User: I'm looking at the surface this antibody covers on an EF-hand domain-containing protein. It is mostly helical, with acidic side chains scattered among greasy ones. Here are the sequences.
Target: MIKGRLKNGFDIILQDEAVDDFEVFEALCDLEGDDADMKQILFIYRRLLGKEQYEALKAYLTEKDGRISLTEMMEILEEILGMSNETKNS
Starting antibody, HC then LC: VH: DVQLKQSGSSLVQPSQSLSVTCTVSGFLFRTANIHWVRQSPGKGLEWLGVIKALGETDYNAAFISRLSITKDNSKSQVFFKMNSLQARDTAIYYCARLRLSKLPGVAKSYWGQGTSVTVSS VL: DIQVTQTPSSLSASLGGKVTITCKTSQDIYNRLAWYQHKPGKGPRLLIHYASILQPGIPSRFSGSGSGRDYSFSISNLEPEDIATYYCLQSRSPPTFGGGTKLEIK

Here is the predicted structure of the unmutated complex.
């Protein structure tokens, strides 16, 4: 279990099973190549956070900013992914 | 915060090998493509190669006979080795995370601080 | 392999002016072209990717255009901070940098 706080103040919990998910791994590899697709990003978000955290994050952004920025969602995803890497290194 | 931290500068004798370690933090390492690029006097930037998620590599054809890129996911490290260096290989060597996708917000360009390598004449 | 010819190799221009740099490729690269700024002591900075997409935080006075084998990069309203060497990068496999353009401001 990995716990962290996003720069925007939202608290995240990543389950070990979500980080160690082969379908998430495949989607992430596809993002690095020419086969990148917005559906893969949505899949990664939902599988990493689970339904409840994903909806809570969107609600948090809506309450804070009045909208959900696509660019900000991409930056947040990178931040979430970095939490798993940094936790392994500490 | 994203960081690609490279091992320090080197003085290398002709015909010897260069080894540079790139340690990554701030993004998920195990699925990222990590590229190597050098900047030399007279030639500017040159792409050298890439290592991908499963350890697959692709090398610049001019360097393929003397270049080896490997990684260790448990340490978030990429290892760059180039053999048979000559004076023309004097350059600053960079590791980089390059993802040049057209999708909004997906493109990434993160660079290490560079490793200055001087090959003595 | 795809060859990239970047012209000119150097430029001198006045503050507030406009410059244009071109990259031509030996094969169609389907807009897989990026433009980088490189200053001494720093890693390259991505300005534009996919021929014309401006990176977040990069001023709109930087622009890119082109298709096929012919690509252009422009800086308008030149500022002192724009003194640098500029490179194109074609990213169709395997990637290839252009030879670079050293920009000086007189």
């Amino acid at each position: 279990m990995i716990k962290g706080r996003l720069k925007n103040g939202f608290d995240i919990i990543l389950q070990d099973e979500a980080v160690d998910d082969f379908e998430v791994f495949e989607a992430l590899c596809d993002l690095e190549g020419d086969d990148a697709d917005m559906k893969q990003i949505l899949f990664i978000y939902r599988r990493l956070l689970g339904k409840e955290q994903y909806e809570a994050l969107k609600a948090y952004l809506t309450e804070k900013d009045g909208r959900i920025s696509l660019t900000e969602m991409m930056e947040i995803l990178e931040e979430i992914l970095g939490m798993s890497n940094e936790t392994k290194n500490s | 915060d994203v960081q690609l931290k490279q091992s320090g500068s080197s003085l290398v004798q002709p015909s010897q090998s260069l080894s540079v370690t790139c340690t990554v933090s701030g993004f998920l390492f195990r699925t990222a493509n990590i590229h190597w690029v050098r900047q030399s006097p007279g030639k500017g930037l040159e792409w050298l190669g890439v290592i991908k998620a499963l350890g697959e590599t692709d090398y610049n054809a001019a360097f393929i006979s003397r270049l080896s890129i490997t990684k260790d996911n448990s340490k978030s490290q990429v290892f760059f080795k180039m053999n048979s260096l000559q004076a023309r290989d004097t350059a600053i060597y960079y590791c980089a995370r390059l993802r040049l996708s057209k999708l909004p917000g997906v493109a990434k360009s993160y660079w290490g601080q560079g490793t200055s390598v001087t090959v003595s004449s | 392999d795809i060859q990239v010819t970047q012209t000119p190799s150097s430029l001198s221009a006045s503050l507030g002016g406009k410059v244009t740099i071109t990259c031509k490729t030996s094969q169609d690269i389907y807009n897989r072209l990026a433009w980088y700024q490189h200053k001494p002591g720093k890693g390259p900075r991505l300005l534009i990717h996919y021929a014309s997409i401006l990176q977040p935080g990069i001023p709109s006075r930087f622009s890119g255009s082109g298709s096929g084998r012919d690509y252009s990069f422009s800086i308008s309203n030149l500022e002192p901070e724009d003194i640098a060497t500029y490179y194109c990068l074609q990213s169709r496999s395997p990637p290839t940098f252009g030879g670079g353009t050293k920009l000086e401001i007189k």
What holds the two together at the outset?

Model: Mostly the HC. Numbering each chain sequentially, HC Arg97 and Arg99 form salt bridges with the target's Glu32 and Glu78. The first HC loop lies along the target's Phe25, Leu28, Cys29, Leu81 and Asn85, and HC Leu54 also rests on Phe25. HC Leu103, Pro104 and Val106 cover the target's Ala36, Asp37, Leu70 and Met74. From the LC, Arg32 forms a salt bridge with the target's Asp34. All of this, structures and binding effects alike, is computed and would need experiments to confirm it.

User: If we make the HC phenylalanine 27 to methionine substitution, do we lose predicted affinity?

Model: No, the model expects us to gain it, and this variant becomes the running best. Phe27, in the first HC loop, only grazes the target's Glu78, Gly82 and Asn85. With Met27, the residue's backbone hydrogen-bonds to Asn85. HC Arg97 loses its salt bridge with Glu78, yet the prediction still improves. A flexible, unbranched side chain may let the loop settle closer than a rigid aromatic ring does.

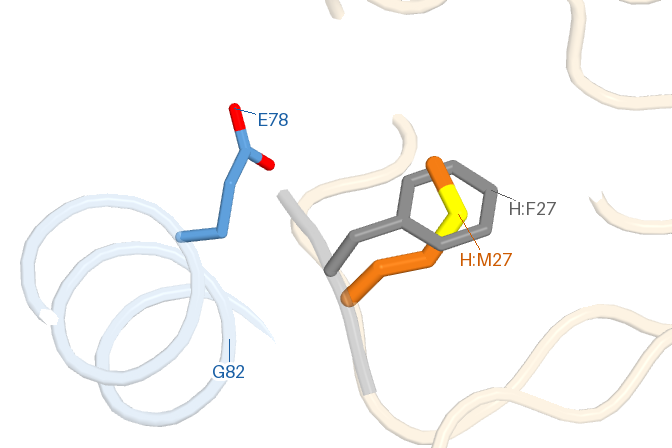
HC phenylalanine 27 to methionine near the target's Glu78 and Gly82, with the old side chain in gray, the new one in orange and the target's residues in blue. Each close-up shows one of several predicted models, with close polar atoms joined by dashes; a bond that most other predictions lack is treated as absent in the text.

User: What happens to predicted binding when four HC substitutions go in together: glycine 26 to leucine, leucine 28 to proline, phenylalanine 29 to isoleucine and threonine 31 to glutamate?

Model: It likely goes down, by a large margin, so the Met27 design stays the running best. Before the change, Leu28 lies against the target's Leu28, Leu81 and Asn85, the backbone of Phe29 hydrogen-bonds to Asn85, and Thr31 sits against Phe25, Leu28 and Cys29. Gly26 makes only slight contact with Glu86. For the variant, the model cannot place the binder reliably, so there are no new contacts to interpret. Glu31 would put a negative charge beside nonpolar residues on an acidic target, a plausible handicap, but the four effects can't be separated.

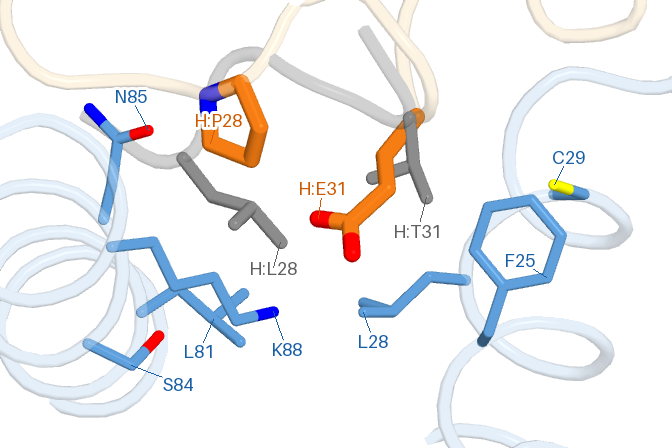
HC threonine 31 to glutamate and leucine 28 to proline, with the target's Phe25, Leu28, Cys29, Leu81, Ser84, Asn85 and Lys88.

User: I was wondering whether you might tell me if another set makes this a weaker predicted binder: HC glycine 26 to alanine, arginine 30 to tyrosine and leucine 98 to isoleucine, with LC proline 56 to tyrosine.

Model: Yes, a much weaker one by prediction, and the set is dropped. Two of the new side chains do find partners. HC Tyr30 lies on the target's Phe25, where Arg30 had sat near the like-charged Lys88, and LC Tyr56 covers Thr71 and Glu75, where Pro56 had made slight contact. HC residues 26 and 98 have no steady contact afterwards. The whole binder shifts, though. HC Gln3 and Ser25 gain hydrogen bonds to the target, while the backbones of HC Met27 and Phe29 lose theirs to Asn85. The added contacts perhaps don't repay those losses, and no single substitution can be blamed.

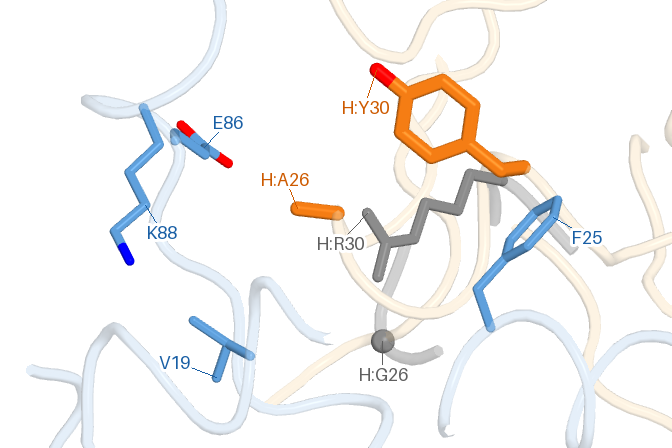
HC arginine 30 to tyrosine and glycine 26 to alanine, with the target's Val19, Phe25, Glu86 and Lys88.

User: If we make the HC alanine 32 to glutamine substitution, do we lose predicted affinity?

Model: Yes, affinity is predicted to fall sharply, so Ala32 stays. This residue is in the first HC loop, just touching the target's Glu32, and Gln32 touches it no more firmly. The changes are next door: HC Asn33 loses its backbone hydrogen bond to Glu32, and HC Lys108 comes away from Glu78. HC Arg97 regains its salt bridge with Glu78, but that isn't enough. The likely problem is size, a longer side chain disturbing its neighbors without earning a contact of its own.

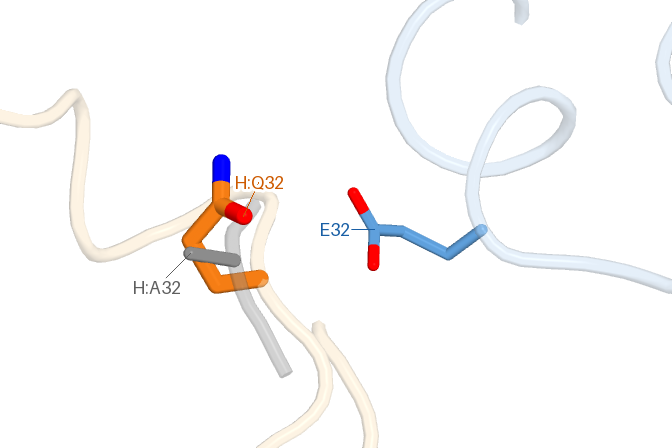
HC alanine 32 to glutamine beside the target's Glu32.

User: What happens to predicted binding in the HC leucine 28 to glycine variant?

Model: It likely goes up, and Gly28 joins Met27 in the running best. Leu28 had been lying against the target's Leu28, Leu81 and Asn85, so a greasy contact is given up. In exchange, the backbone of Gly28 hydrogen-bonds to the target's Glu78, and HC Met27 now rests against Glu78 too. HC Asn33 loses its backbone hydrogen bond to Glu32. With no side chain in the way, the loop can probably bring its backbone closer to the helix.

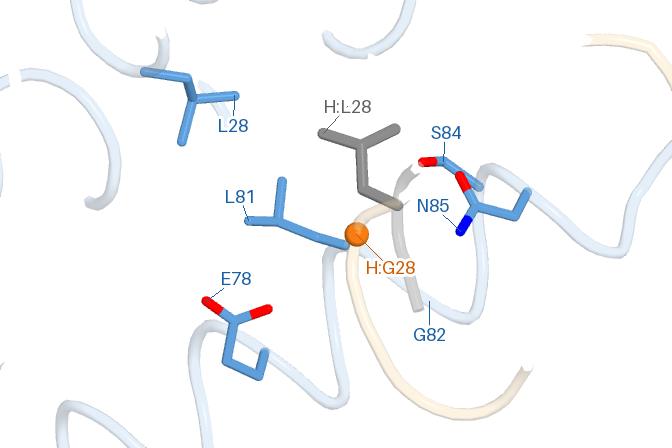
HC leucine 28 to glycine, with the target's Leu28, Glu78, Leu81, Gly82, Ser84 and Asn85.

User: I was wondering whether you might tell me if changing HC glycine 28 to asparagine makes this a weaker predicted binder.

Model: Yes, far weaker by prediction, and Gly28 is kept. Asn28 only brushes the target's Leu28, Leu81 and Asn85, and the backbone hydrogen bond to Glu78 disappears. HC Met27 also leaves Glu78. HC Asn33 recovers its backbone bond to Glu32, which evidently doesn't compensate. Even a modest side chain seems to cost the close backbone approach that glycine allows.

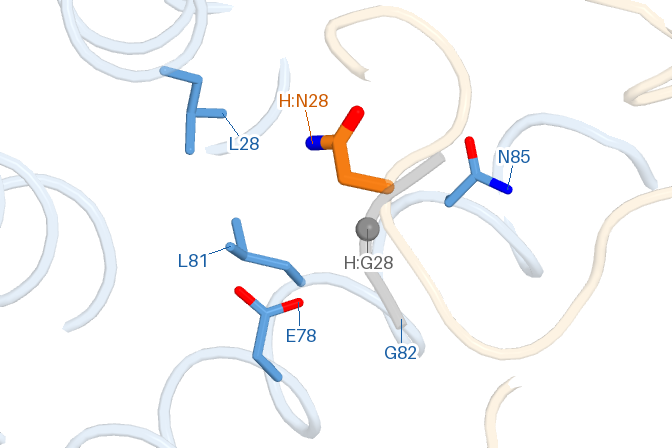
HC glycine 28 to asparagine, with the target's Leu28, Glu78, Leu81, Gly82 and Asn85.

User: If we make the HC methionine 27 to glutamine substitution, do we lose predicted affinity?

Model: Yes, a large loss is predicted, and Met27 remains. Met27 rests against the target's Glu78 while its backbone hydrogen-bonds to Asn85. Gln27 hydrogen-bonds to Glu78 and lies against Leu81 and Gly82, which sounds attractive. But the backbone hydrogen bonds from HC residues 27, 28 and 29 all vanish. One new polar contact probably can't pay for three lost ones.

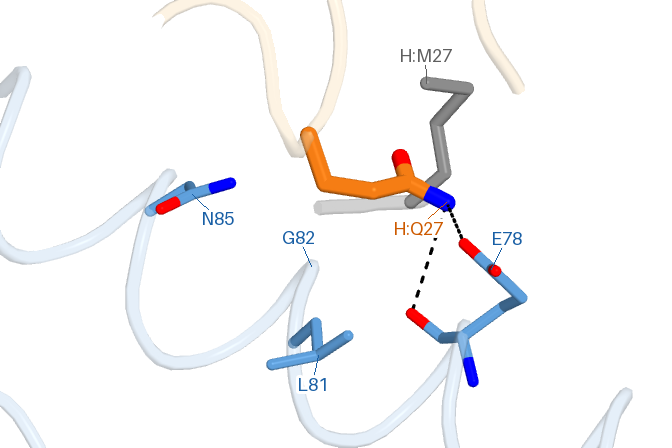
HC methionine 27 to glutamine, with the target's Glu78, Leu81, Gly82 and Asn85.

User: What happens to predicted binding with four HC substitutions at once: methionine 27 to phenylalanine, arginine 30 to glutamine, asparagine 33 to arginine and arginine 99 to lysine?

Model: It likely goes down, plainly though not drastically, so none of them is carried forward. Phe27 keeps the contacts Met27 had, and Gln30 reaches the target's Phe25. Arg33 hydrogen-bonds to Glu32 through both its backbone and its side chain. Lys99 holds its salt bridge with Glu32 but loses the one to Glu78, which HC Arg97 picks up. HC Gly28 loses its backbone bond to Glu78. That last loss may matter, but the contacts don't show which substitution is responsible.

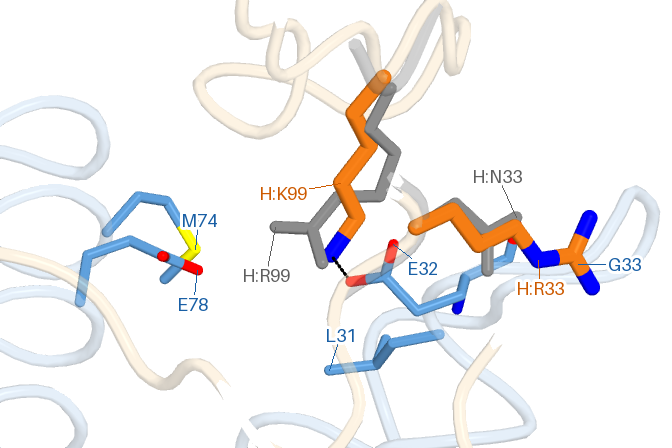
HC arginine 99 to lysine and asparagine 33 to arginine, with the target's Leu31, Glu32, Gly33, Met74 and Glu78.

User: I was wondering whether you might tell me if the HC glycine 105 to arginine change makes this a weaker predicted binder.

Model: Not weaker, just about equivalent by prediction, so the running best stands unchanged. Gly105, in the third HC loop, has only slight contact with the target's Thr71 and Met74. Arg105 lies along Leu70 and Thr71 and hydrogen-bonds to Thr71, but its neighbor, HC Pro104, gives up its own contact with Leu70. Gain and loss seem to cancel.

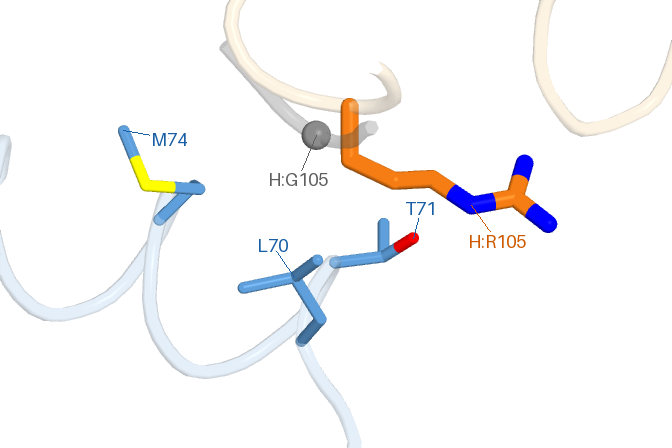
HC glycine 105 to arginine, with the target's Leu70, Thr71 and Met74.

User: If we make HC asparagine 33 to arginine and lysine 108 to serine, plus LC arginine 32 to lysine and arginine 92 to glycine, do we lose predicted affinity?

Model: No, we are predicted to gain it, and all four substitutions enter the running best. HC Asn33 had rested against the target's Glu32. Arg33 still does, and its side chain also hydrogen-bonds to Glu32's backbone. HC Ser108 gives up the contact Lys108 had with Glu78, and HC Met27 leaves Glu78 as well. LC Lys32 keeps the salt bridge with Asp34, and LC residue 92 has no steady contact before or after. Arg33 is the only one of the four to add a contact, and a long, positive side chain suits an acidic surface, but no variant isolates its share.

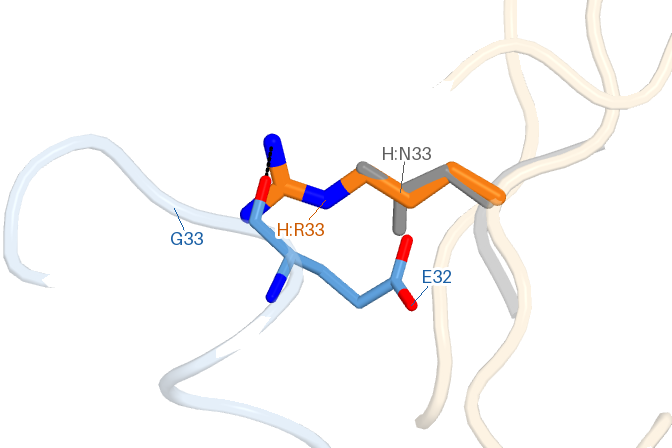
HC asparagine 33 to arginine, with the target's Glu32 and Gly33.

User: What happens to predicted binding if the HC takes glycine 28 to isoleucine, alanine 32 to glutamate, arginine 97 to glutamate and arginine 99 to isoleucine?

Model: It likely goes down, and heavily, so the set is discarded. In the running best, HC Arg97 forms a salt bridge with the target's Glu32, and Arg99 does so with both Glu32 and Glu78. The variant removes both positive charges and adds two negative ones facing an acidic surface, so repulsion is a reasonable suspicion. The model finds no trustworthy placement for it, so the new contacts can't be read, nor the four effects told apart.

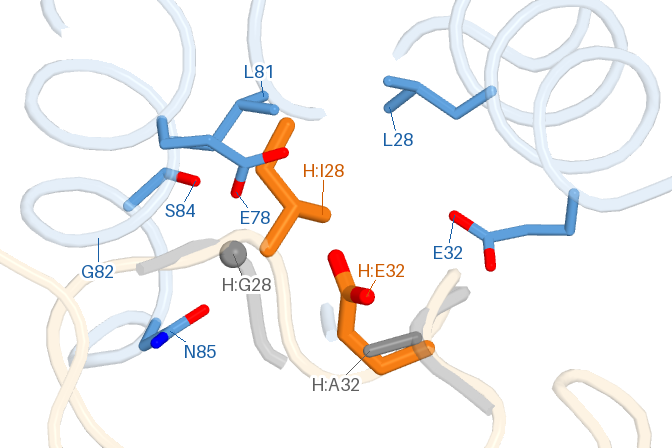
HC glycine 28 to isoleucine and alanine 32 to glutamate, the variant laid onto the earlier design's pose, with the target's Leu28, Glu32, Glu78, Leu81, Gly82, Ser84 and Asn85.

User: I was wondering whether you might tell me if changing HC methionine 27 to tyrosine makes this a weaker predicted binder.

Model: Yes, a far weaker one by prediction, and Met27 stays. Tyr27 hydrogen-bonds to the target's Glu78 and lies against Glu78 and Leu81. Against that, three hydrogen bonds go: the backbone ones from HC residue 27 to Asn85 and from Gly28 to Glu78, and the one from Arg33's side chain to Glu32's backbone. The bulky ring probably wins its own contacts at its neighbors' expense.

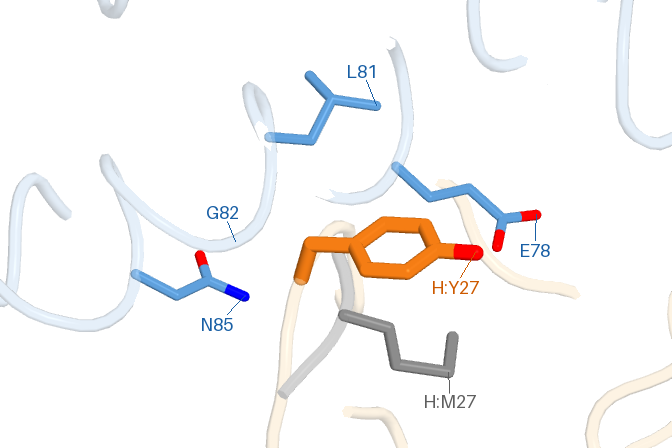
HC methionine 27 to tyrosine, the old binder laid onto the new pose, with the target's Glu78, Leu81, Gly82 and Asn85.

User: If we make HC glycine 28 to tyrosine, alanine 32 to valine and arginine 99 to lysine, plus LC proline 56 to alanine, do we lose predicted affinity?

Model: Yes, a steep fall is predicted, and the running best is untouched. Tyr28 covers the target's Leu28, Leu81 and Asn85, but the backbone hydrogen bond from position 28 to Glu78 goes, as does HC Met27's to Asn85. Val32 touches Glu32 as lightly as Ala32 did. Lys99 keeps only the Glu32 salt bridge, and LC Ala56 loses Pro56's contact with Thr71. The bulk at position 28 is a likely contributor, though the set doesn't prove it.

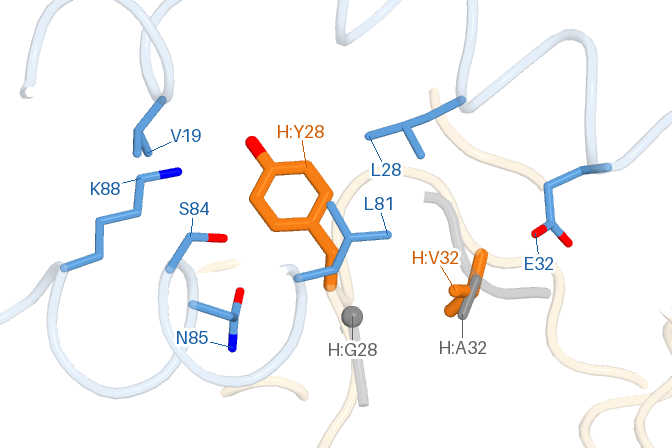
HC glycine 28 to tyrosine and alanine 32 to valine, with the target's Val19, Leu28, Glu32, Leu81, Ser84, Asn85 and Lys88.

User: What happens to predicted binding with HC methionine 27 to phenylalanine, arginine 30 to methionine, aspartate 58 to serine and arginine 99 to lysine?

Model: It likely goes down, again by a lot, and nothing is carried forward. Phe27 lies against the target's Glu78 and Leu81 but loses the backbone bond to Asn85. Met30 gains Phe25, and residue 58 has no steady contact either way. Lys99 keeps Glu32 and loses Glu78, while HC Arg33 drops its hydrogen bond to Glu32's backbone. More greasy contact seems not to offset the lost polar ones, with the blame shared among four substitutions.

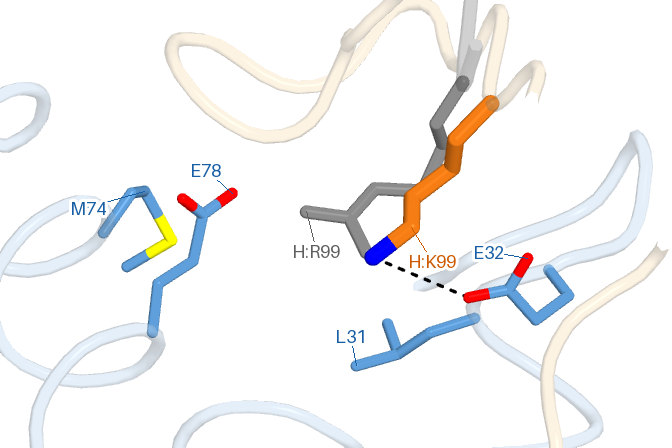
HC arginine 99 to lysine, with the target's Leu31, Glu32, Met74 and Glu78.

User: I was wondering whether you might tell me if the HC phenylalanine 29 to isoleucine change makes this a weaker predicted binder.

Model: Yes, a weaker one by prediction, so Phe29 stays. Ile29 keeps the backbone hydrogen bond to the target's Asn85 and even lies against that residue, and HC Ala53 gains contact with Phe25. What disappears is HC Gly28's backbone bond to Glu78. The branched side chain may shift the loop slightly, though the contacts alone don't settle it.

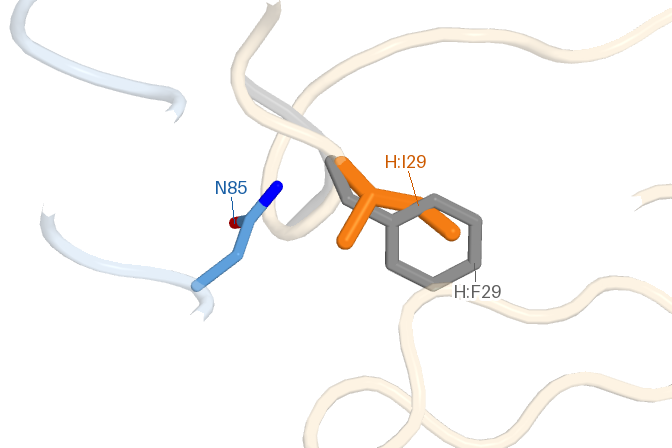
HC phenylalanine 29 to isoleucine beside the target's Asn85.

User: If we make the HC methionine 27 to threonine substitution, do we lose predicted affinity?

Model: Yes, much of it, by prediction, and Met27 is retained. Thr27 hydrogen-bonds to the target's Glu78 and touches Leu81 and Gly82. The backbone bonds from HC residues 27 and 28 are lost, along with Arg33's hydrogen bond to Glu32's backbone and the salt bridge between HC Asp1 and the target's Lys7. As with glutamine, a polar side chain here seems to trade several contacts for one.

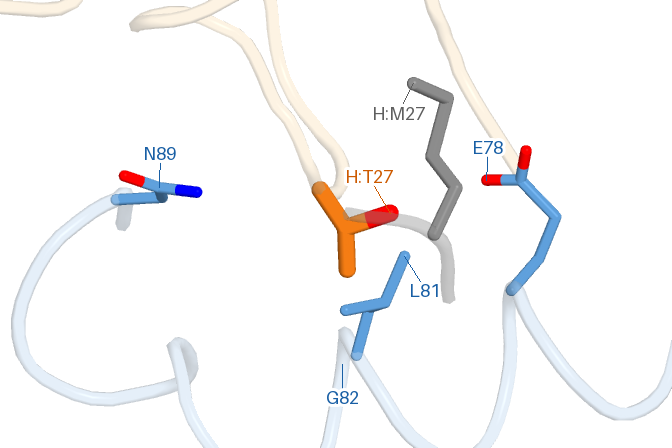
HC methionine 27 to threonine, with the target's Glu78, Leu81, Gly82 and Asn89.

User: What happens to predicted binding with HC glycine 28 to tyrosine, arginine 33 to asparagine and leucine 54 to glycine, plus LC serine 93 to glycine?

Model: It likely goes down, by a wide margin, and the running best holds. Tyr28 lies on the target's Leu28 and Leu81 but forfeits the backbone bond to Glu78. Asn33 bonds to Glu32 through its backbone, where Arg33 had used its side chain. Gly54 leaves Phe25 uncovered, a probable loss of greasy contact, and LC residue 93 has no steady contact in either design. The individual shares remain unknown.

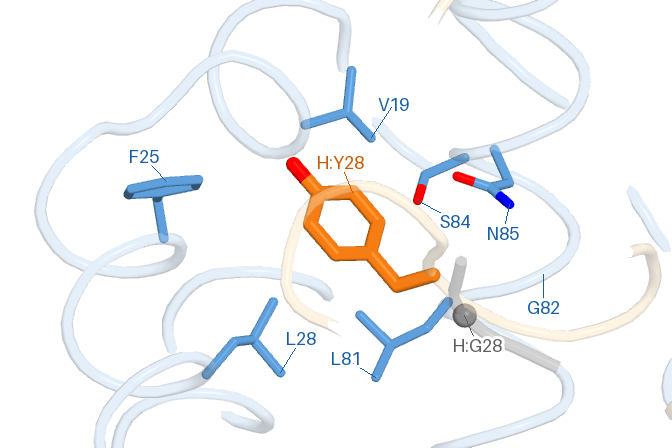
HC glycine 28 to tyrosine, with the target's Val19, Phe25, Leu28, Leu81, Gly82, Ser84 and Asn85.

User: I was wondering whether you might tell me if changing LC proline 56 to glycine makes this a weaker predicted binder.

Model: Not weaker, just about equivalent by prediction, so Pro56 simply stays. It rests against the target's Thr71, and Gly56 loses that contact with no other change of note. The contact is probably worth little.

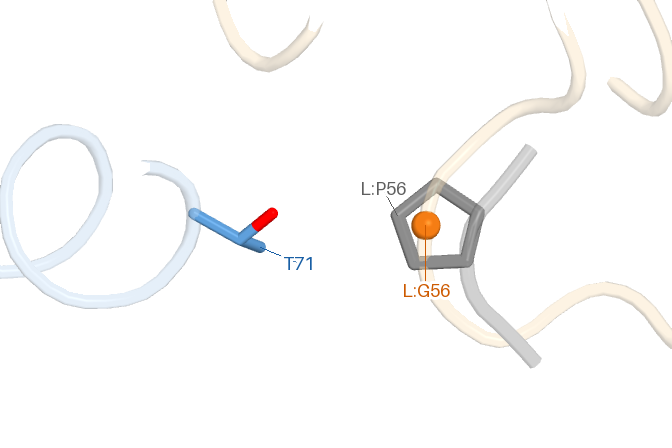
LC proline 56 to glycine beside the target's Thr71.

User: Which design comes out on top, then?

Model: The one carrying HC Met27, Gly28, Arg33 and Ser108 with LC Lys32 and Gly92. It is predicted to bind far better than the starting antibody, with a confidently modelled interface.
Best design, HC then LC: VH: DVQLKQSGSSLVQPSQSLSVTCTVSGMGFRTARIHWVRQSPGKGLEWLGVIKALGETDYNAAFISRLSITKDNSKSQVFFKMNSLQARDTAIYYCARLRLSKLPGVASSYWGQGTSVTVSS VL: DIQVTQTPSSLSASLGGKVTITCKTSQDIYNKLAWYQHKPGKGPRLLIHYASILQPGIPSRFSGSGSGRDYSFSISNLEPEDIATYYCLQSGSPPTFGGGTKLEIK

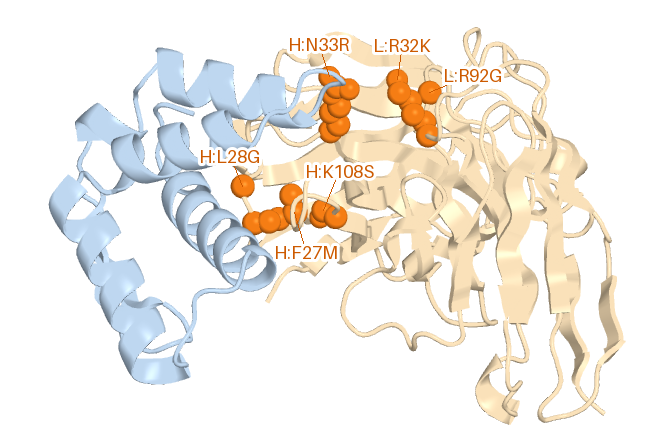
The whole final complex, with the target in pale blue, the binder in pale orange and the side chains that differ from the start as orange spheres.

User: So what does this target want from a binder?

Model: The predictions favor a first HC loop that lies close enough for its backbone to bond to the target's Glu78 and Asn85. Position 28 wants glycine: leucine and asparagine each fare worse alone, and the sets with larger residues there all fail. Position 27 wants methionine, flexible and nonpolar; glutamine, tyrosine and threonine win contacts of their own but cost others. Position 29 favors phenylalanine over isoleucine, and position 32 favors small alanine over glutamine.

Facing the target's Glu32 and Glu78, the predictions favor positive charge. HC Arg97 and Arg99 supply it, and lysine at 99 loses the Glu78 salt bridge each time, though always alongside other substitutions. Arginine at HC 33 looks helpful, but it appears in both a better and a worse set, so its own worth is unproven. LC Lys32 keeps the salt bridge to Asp34.

Greasy side chains suit the rest: HC Leu54 on Phe25, and Leu103, Pro104 and Val106 along Ala36, Asp37, Met38, Leu70 and Met74. HC 105 and LC 56 look tolerant, since arginine and glycine there change little. What to avoid is bulk at HC 28, polar or bulky aromatic side chains at HC 27, and, more tentatively, negative charge facing the target's glutamates. Above all, a new contact is no gain if it pulls the loop's backbone away.